# Fitting an antibody to a HicA toxin

A tryptophan, with its broad ring and single hydrogen-bond donor, sat on a helix at our binding site. The target was a HicA family toxin from a bacterial type II toxin-antitoxin system, and the binder was an antibody Fv.

Target sequence: MPQKIRELKQWLRQVGFTELPGKGSHTNWIHPLYTGNLTVSGKDSSDAKPYQEKDVQQAIKEVESKQQ

Starting design: VH: EVQLVQSGAEVKKPGASVKVSCKASGYDFTKFAHHWVRQAPGQGLEWIGYIFSRFDITTYRRKFQGRVTMTADTSTSTVYMELSSLRSEDTAVYYCARAGDDSYAFAYWGQGTLVTVSS VL: DVQVTQSPSSLSASVGDRVTITCRSSQSVDDPYGYTYPSWYLHKPGKAPQLLIYEASKLASGVPDRFSGSGSGTDFTLTISSLQPEDFATYYCQQGYANRYTFGQGTKVEIK

Here is the predicted structure of the unmutated complex.
Amino acid sequence: MPQKIRELKQWLRQVGFTELPGKGSHTNWIHPLYTGNLTVSGKDSSDAKPYQEKDVQQAIKEVESKQQ
Amino acid sequence: EVQLVQSGAEVKKPGASVKVSCKASGYDFTKFAHHWVRQAPGQGLEWIGYIFSRFDITTYRRKFQGRVTMTADTSTSTVYMELSSLRSEDTAVYYCARAGDDSYAFAYWGQGTLVTVSS
Amino acid sequence: DVQVTQSPSSLSASVGDRVTITCRSSQSVDDPYGYTYPSWYLHKPGKAPQLLIYEASKLASGVPDRFSGSGSGTDFTLTISSLQPEDFATYYCQQGYANRYTFGQGTKVEIK
């Protein structure tokens, strides 16, 4: 089963990202150790696209590498 | 039903190590980070760190860096916290915890494990 | 690490009293760089901590509505509108930054 958008957001919260409201169905995510702009689009109940999961995983990896 | 069940009480001498387990059930273990918190006698709660097994992430409070190691066994849905070079000040009840489904707050807790460090 | 200070350290109260506990952090939650709103926990000897309030003011599941949270910036408050016998416990606030967490030192609520 593909990941849900809600599940990607759950991962971001648990690594310390903060959710900010965005336009439409978009949410923006910030972290003290993340310098990019991370946007997650779609309803919580929707399936995540492969690129969305990849973007979230890359953001989490960046934060982890900087916490070392 | 989310449950976190911890290993039993331990008695250790100064300089030894202790490894406490926390078995998770009722949810997909890999979707959540697991935190460790302790309370020494007469003291408040103290956060130790967390492990997020899906991403192989561990983060420790700086005072424990170098003495604490957290590991996970995804096949048994069990997390471990090992604290080395024990001192009498490490005597505490050690808790594992998990965030709620839609928050970062610690909504689910294990029952606690008493670790006593005495000569 | 963020520093979090509770006041008072202890208090004595009677059943039915309104109890207020404050939590002050060294950093404002209005900073857009990853500070969390505080959470509040109840802890009794021999039991695991229990989440009461998250995101400063949201009531956790199963928690009676006599508990409420408020505040902004660096100053946050837990209020028990009418103290019950089961509320005698130690209360902790907690704040996070970049997924590193700090508890306040605790407030012990004792029966008068």

All structures and effects on binding came from a computer model, not from measurement. Numbering runs sequentially along each chain; binder residues carry VH or VL, and all others are the target's.

At the start, VH Phe52, VH Arg54 and VH Phe55 in CDR-H2 gathered around that tryptophan, Trp11. CDR-H1 met Glu7 and Gln14 on the same helix, while CDR-L3 rested against Val15 and the loop residue Pro32. Each round began from the best design so far, which we will call the template.

## Round 1

VH phenylalanine 52 to isoleucine, VH aspartate 102 to serine and VL glycine 34 to threonine left predicted affinity about level, so the template stayed.

The ring of VH Phe52 had covered Trp11, Gln14 and Val15, whereas isoleucine reached only Trp11. New hydrogen bonds from VH Tyr50 and VH Thr59 to Glu64 may have compensated. The other two positions remained peripheral.

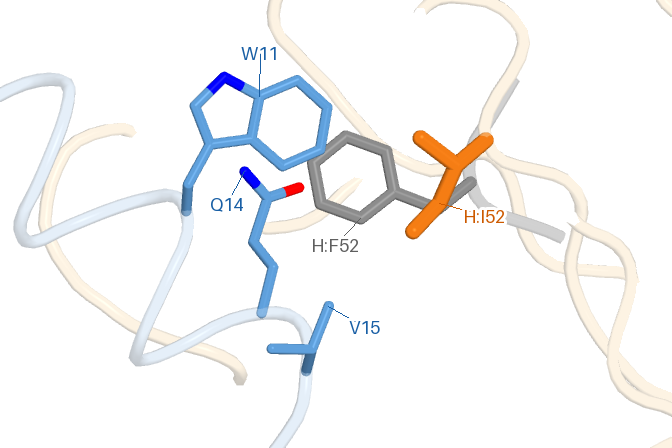
VH phenylalanine 52 to isoleucine beside Trp11, Gln14 and Val15, with the old side chain gray, the new one orange and target residues blue. Here and below, any dashes link polar atoms that lie close in one sampled model; the text follows the consensus of the predictions, so the two can differ.

## Round 2

This round combined VH phenylalanine 52 to serine, VH arginine 54 to glycine, VH phenylalanine 55 to tyrosine and VL proline 32 to asparagine. The predicted loss was large, and the set was dropped.

The model could not place this variant reliably. All three VH residues had lain against Trp11, and the arginine had paired with Glu53, so stripping that cover was a plausible cause.

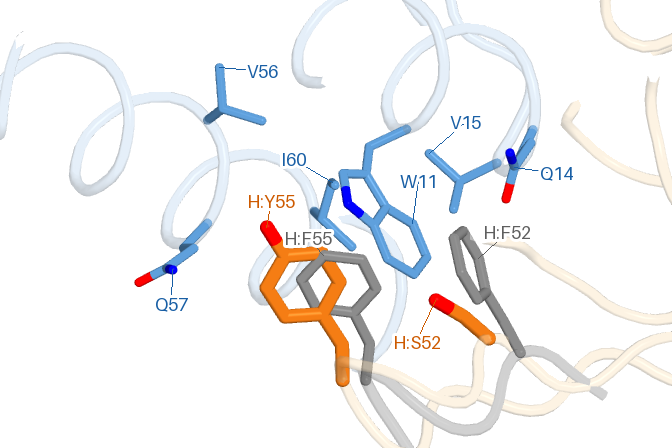
VH phenylalanine 55 to tyrosine and VH phenylalanine 52 to serine near Trp11, Val15 and Ile60.

## Round 3

With VH phenylalanine 52 to tyrosine, VH phenylalanine 55 to isoleucine and VH aspartate 102 to methionine, predicted affinity decreased sharply. The template stood.

Again, no dependable structure emerged. VH Phe55 had spanned Trp11, Gln57 and Ile60, and this largely nonpolar patch may have suited plain phenyl rings better than a branched chain or an added hydroxyl.

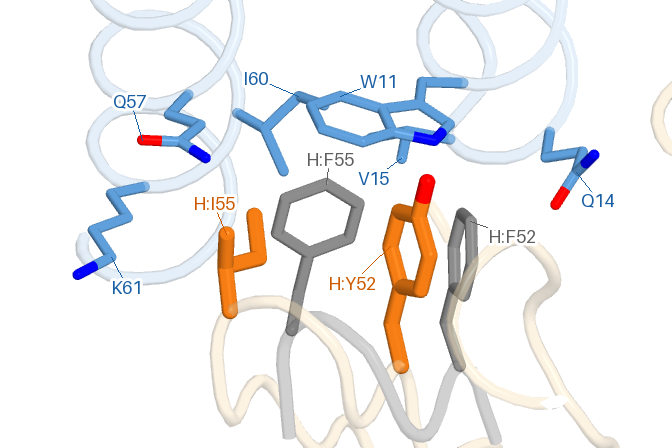
VH phenylalanine 52 to tyrosine and VH phenylalanine 55 to isoleucine near Trp11, Gln57 and Ile60.

## Round 4

A single replacement, VL tyrosine 97 to phenylalanine, made little difference to predicted affinity and was not kept.

Either ring leaned on Pro32. Aromatic faces pair well with proline, and the hydroxyl apparently added little.

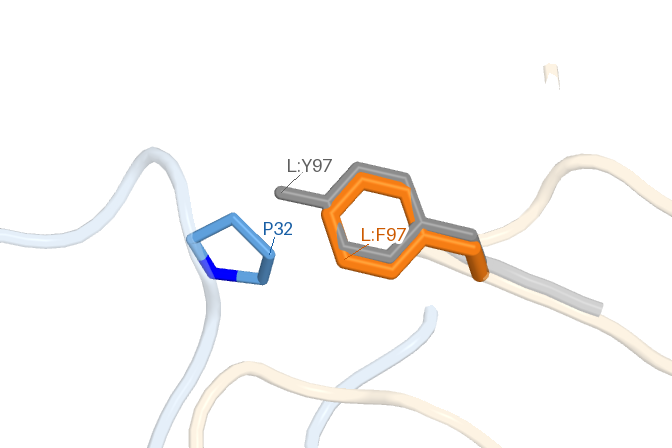
VL tyrosine 97 to phenylalanine beside Pro32.

## Round 5

Also in CDR-L3, VL asparagine 99 to glycine brought a predicted gain, and this variant became the template.

Asparagine had pressed against Val15, while glycine only grazed Val15 and Gly16. Elsewhere, VH Tyr104 settled against Arg13, and the VL Gly34 backbone hydrogen-bonded to Thr18 on a strand. Removing the side chain may have let neighboring loops seat better.

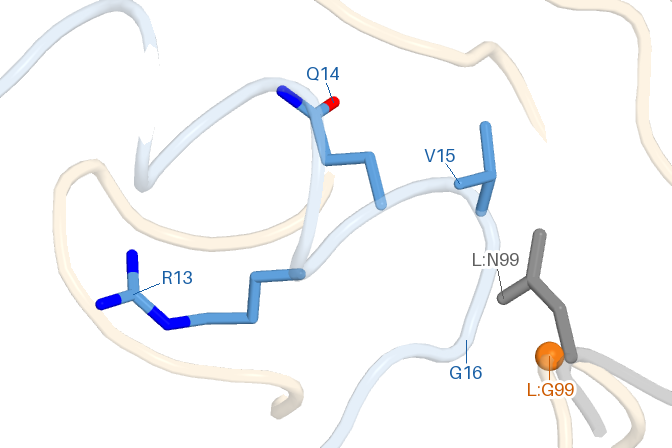
VL asparagine 99 to glycine near Arg13, Gln14, Val15 and Gly16.

## Round 6

Next came VH tyrosine 50 to methionine, VH phenylalanine 55 to tyrosine, VH isoleucine 57 to arginine and VL glycine 34 to glutamine. A large predicted loss ruled them out.

In the template, VH Phe55 touched Trp11 and Ile60, VH Ile57 touched Glu64, and VL Gly34 bonded to Thr18. Any of these could have suffered, but the new structure was too uncertain to say.

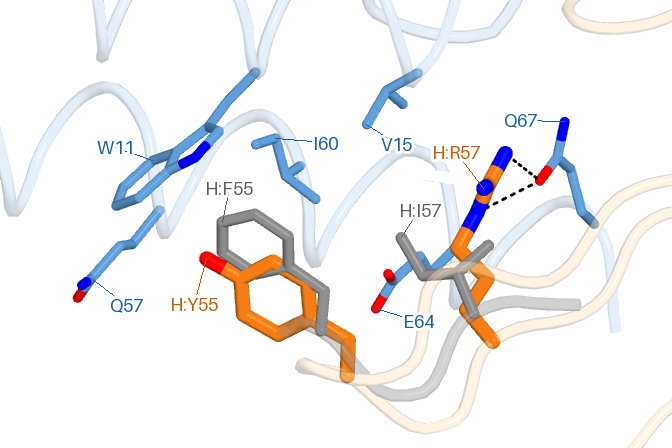
VH phenylalanine 55 to tyrosine and VH isoleucine 57 to arginine near Trp11, Ile60 and Glu64.

## Round 7

After VH tyrosine 50 to asparagine, VH arginine 54 to valine and VL glycine 99 to isoleucine, predicted affinity increased. All three entered the template.

The binder shifted. Where tyrosine had skimmed Gln14 and Val15, VH Asn50 hydrogen-bonded to Glu64, a natural acceptor for its amide. VH Phe52 exchanged Gln14 for Ile60 and Glu64. VH Val54 kept the contact with Trp11, and VL Ile99 only brushed the target. This round alone could not apportion the credit.

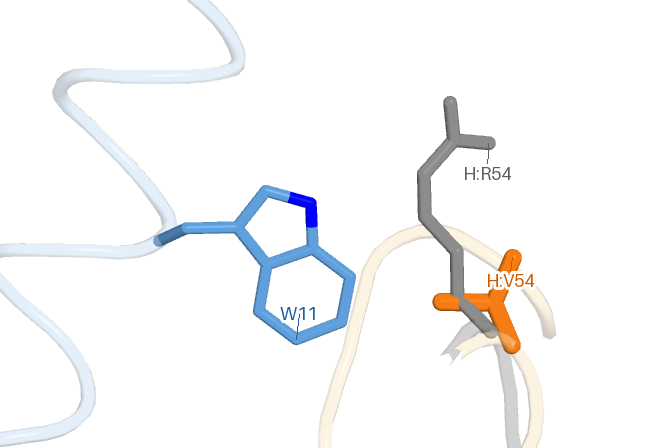
VH arginine 54 to valine beside Trp11, with the old binder laid onto the new pose.

## Round 8

VH phenylalanine 52 to tryptophan arrived with VL tyrosine 35 to phenylalanine and VL arginine 100 to phenylalanine. Predicted affinity held about steady, and the template remained.

VH Trp52 added contact with Gln14 and a hydrogen bond to Glu64, and VL Phe35 left Leu20 for Ile30, His31 and Pro32. However, VL Phe100 lacked the arginine's salt bridge to Glu64 and its hydrogen bonds to Val15, His31 and Gln67. The changes may have cancelled out.

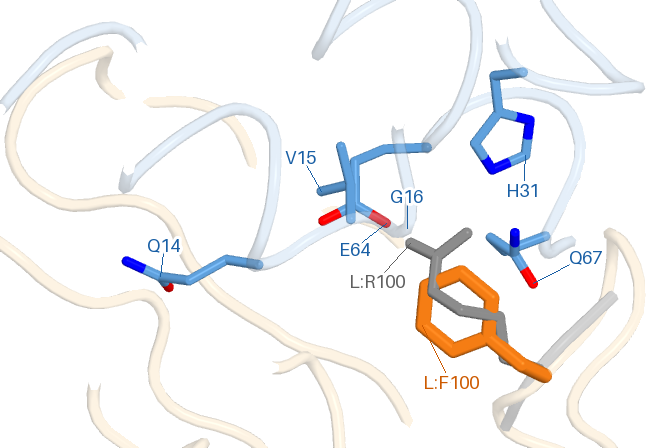
VL arginine 100 to phenylalanine near Val15, His31, Glu64 and Gln67.

## Round 9

Taken alone, VH asparagine 50 to tyrosine produced a large predicted loss, so asparagine stayed.

The hydrogen bond to Glu64 vanished, and the tyrosine scarcely reached Gln14. As the binder shifted, VH Phe52 left Ile60 and Glu64, and VH Val54 left Trp11. This reversal isolated one replacement from round 7, suggesting that the small amide supported this template's particular pose.

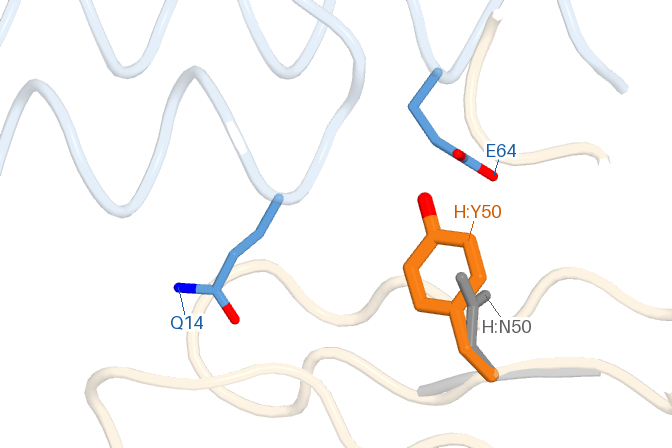
VH asparagine 50 to tyrosine near Gln14 and Glu64, with the old binder laid onto the new pose.

## Round 10

VL arginine 100 to histidine gave neither a clear predicted gain nor a loss, and was set aside.

Histidine preserved the hydrogen bonds to His31, Gln67 and the Val15 backbone, but not the salt bridge to Glu64. Together with round 8, this suggested that the charge pair was replaceable.

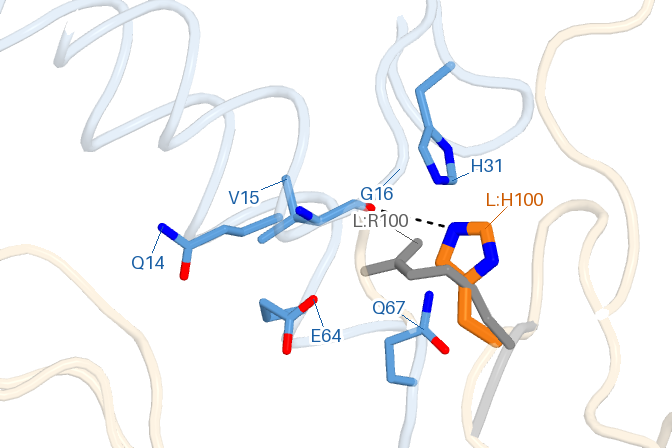
VL arginine 100 to histidine near Val15, His31, Glu64 and Gln67.

## Round 11

Here the replacements were VH lysine 31 to tryptophan, VH alanine 33 to threonine, VH aspartate 101 to phenylalanine and VL tyrosine 35 to threonine. Predicted affinity decreased steeply, and none was retained.

VH Trp31 still lay against Glu7 but could not reproduce lysine's salt bridge. The smaller VL Thr35 lost Leu20, and both VH Phe52 and VL Arg100 lost their hold on Glu64. Backbone hydrogen bonds from VH positions 33 and 101 survived, as bonds that need no side chain often do. The damage may have been cumulative.

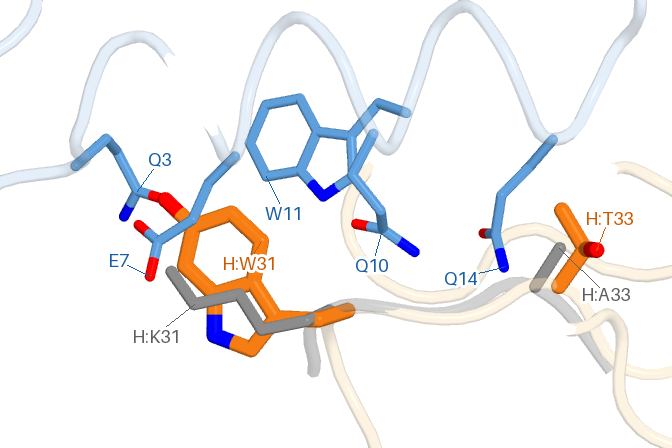
VH lysine 31 to tryptophan and VH alanine 33 to threonine near Glu7, Gln10 and Gln14.

## Round 12

Together, VH lysine 31 to asparagine, VH valine 54 to arginine, VH alanine 99 to leucine and VL isoleucine 99 to glycine yielded a predicted gain and a new template.

VH Asn31 traded the salt bridge for hydrogen bonds and close contact with both Glu7 and Trp11, fitting chemistry for an amide that can donate and accept. VH Arg54 rested on Trp11 as valine had, while VH Leu99 and VL Gly99 made only glancing contact.

The pose moved again, returning VH Phe52 to Gln14, breaking the bond between VH Asn50 and Glu64, and bringing VH Asp28 near the similarly charged Glu7. No single replacement could claim the result.

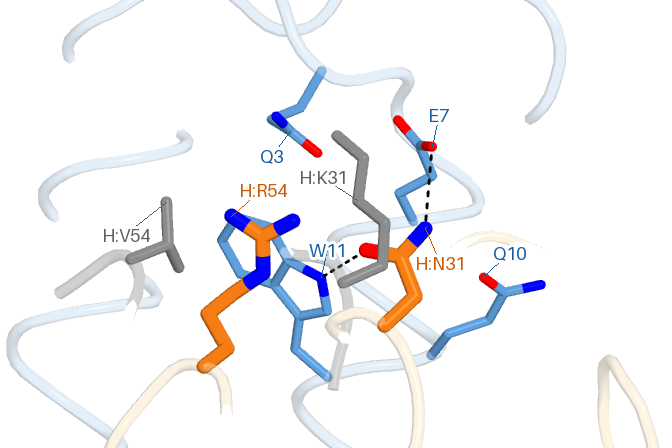
VH lysine 31 to asparagine and VH valine 54 to arginine near Glu7 and Trp11.

## Round 13

VH asparagine 31 to tyrosine, VH phenylalanine 52 to tryptophan, VH serine 103 to lysine and VH tyrosine 104 to asparagine led to a heavy predicted loss. The template was unchanged.

VH Tyr104 had lain across Arg13 and Thr18 and hydrogen-bonded to the Phe17 backbone. Neither new CDR-H3 residue held a lasting contact, and VH Asp101 lost Arg6 and Gln10. VH Tyr31 also gave up the hydrogen bonds to Glu7 and Trp11. Since VH Trp52 kept its partners, the other replacements seemed likelier causes.

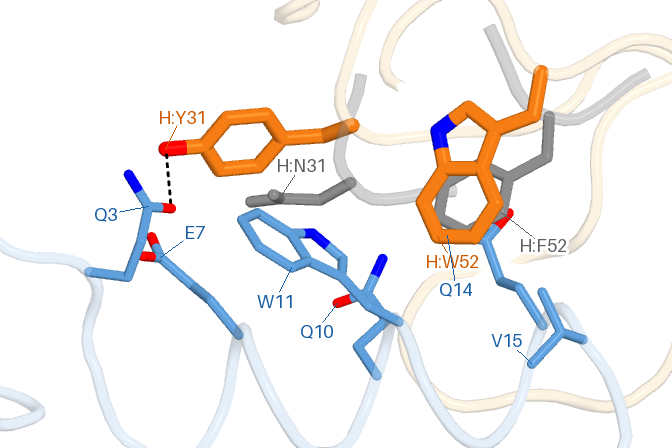
VH asparagine 31 to tyrosine and VH phenylalanine 52 to tryptophan near Glu7, Trp11, Gln14 and Val15.

## Round 14

With VH aspartate 28 to threonine, VH aspartate 102 to tyrosine, VL threonine 36 to glycine and VL tyrosine 37 to glutamine, predicted affinity hardly moved. The template stood.

VH Thr28 removed the like-charge pairing with Glu7, and VL Tyr33 gained contact with Ile30, His31 and Pro32. Against that, VH Tyr102 forfeited salt bridges to Arg6 and Arg13, perhaps making an even trade.

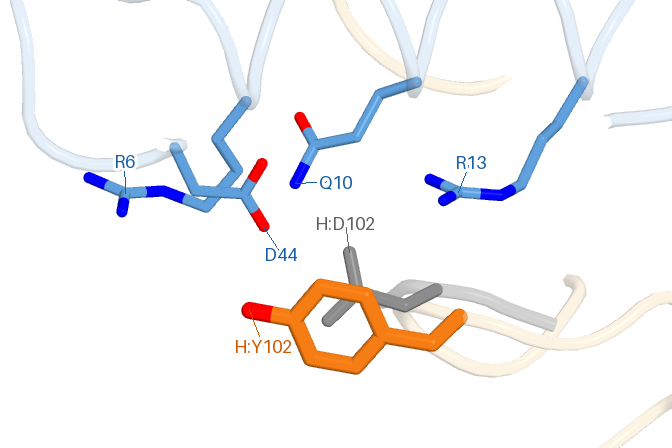
VH aspartate 102 to tyrosine near Arg6, Gln10, Arg13 and Asp44.

## Round 15

VH aspartate 102 to glutamate left predicted affinity essentially unchanged, and aspartate stayed.

The longer acid lay along Arg13 and approached Asp44, losing both salt bridges, while VH Asp101 let go of Arg6 and Gln10. The contacts did not explain why this cost so little.

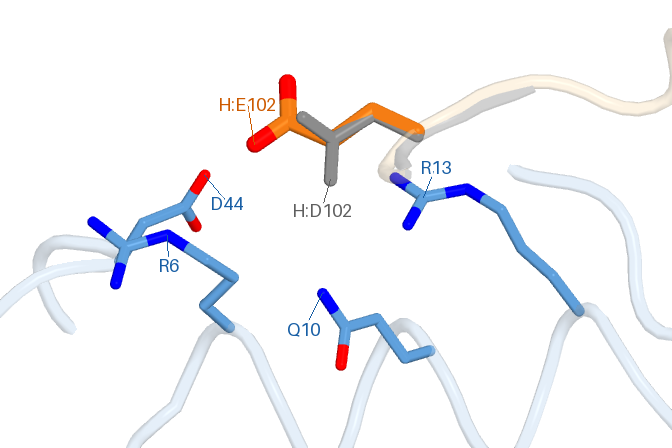
VH aspartate 102 to glutamate near Arg6, Gln10, Arg13 and Asp44.

## What the target asked of a binder

The best design came from round 12, with a large predicted gain over the start. It differed by VH Asn31, VH Asn50, VH Leu99 and VL Gly99, and its interface was modelled with confidence.

Final design: VH: EVQLVQSGAEVKKPGASVKVSCKASGYDFTNFAHHWVRQAPGQGLEWIGNIFSRFDITTYRRKFQGRVTMTADTSTSTVYMELSSLRSEDTAVYYCARLGDDSYAFAYWGQGTLVTVSS VL: DVQVTQSPSSLSASVGDRVTITCRSSQSVDDPYGYTYPSWYLHKPGKAPQLLIYEASKLASGVPDRFSGSGSGTDFTLTISSLQPEDFATYYCQQGYAGRYTFGQGTKVEIK

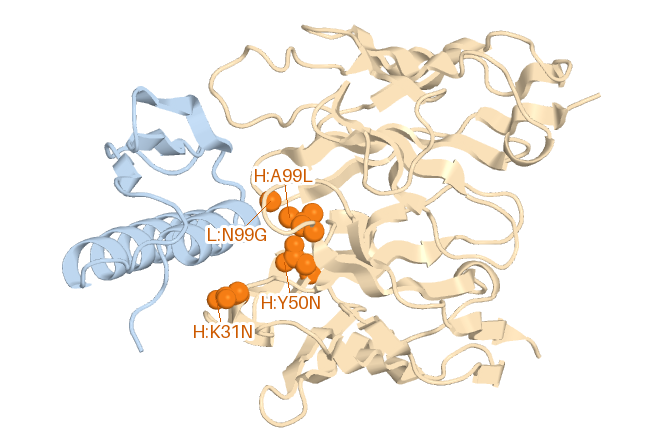
The final complex, with the target pale blue, the binder pale orange and side chains that differ from the start as orange spheres.

The predictions favored nonpolar cover over Trp11, Val15 and Ile60, supplied by VH Phe52 and VH Phe55, with VH Arg54 alongside. VH position 52 tolerated isoleucine or tryptophan in some combinations. Every variant lacking VH Phe55 fared far worse, although that position was never changed alone.

Around this core, they favored a compact amide at VH 31 facing Glu7 and Trp11, a backbone bond from VH 33 to Gln14, and tyrosine at VH 104 across Arg13 and Thr18, all inferred from combined replacements. Single replacements supported glycine over asparagine at VL 99 and, in one pose, asparagine over tyrosine at VH 50. Either ring served at VL 97 against Pro32, and the salt bridges from VL 100 and VH 102 appeared dispensable.

The changes to avoid, by these predictions, were dismantling the CDR-H2 cover on Trp11 and combining a bulky ring at VH 31 with replacements of the contact residues at VH 101 or VH 104.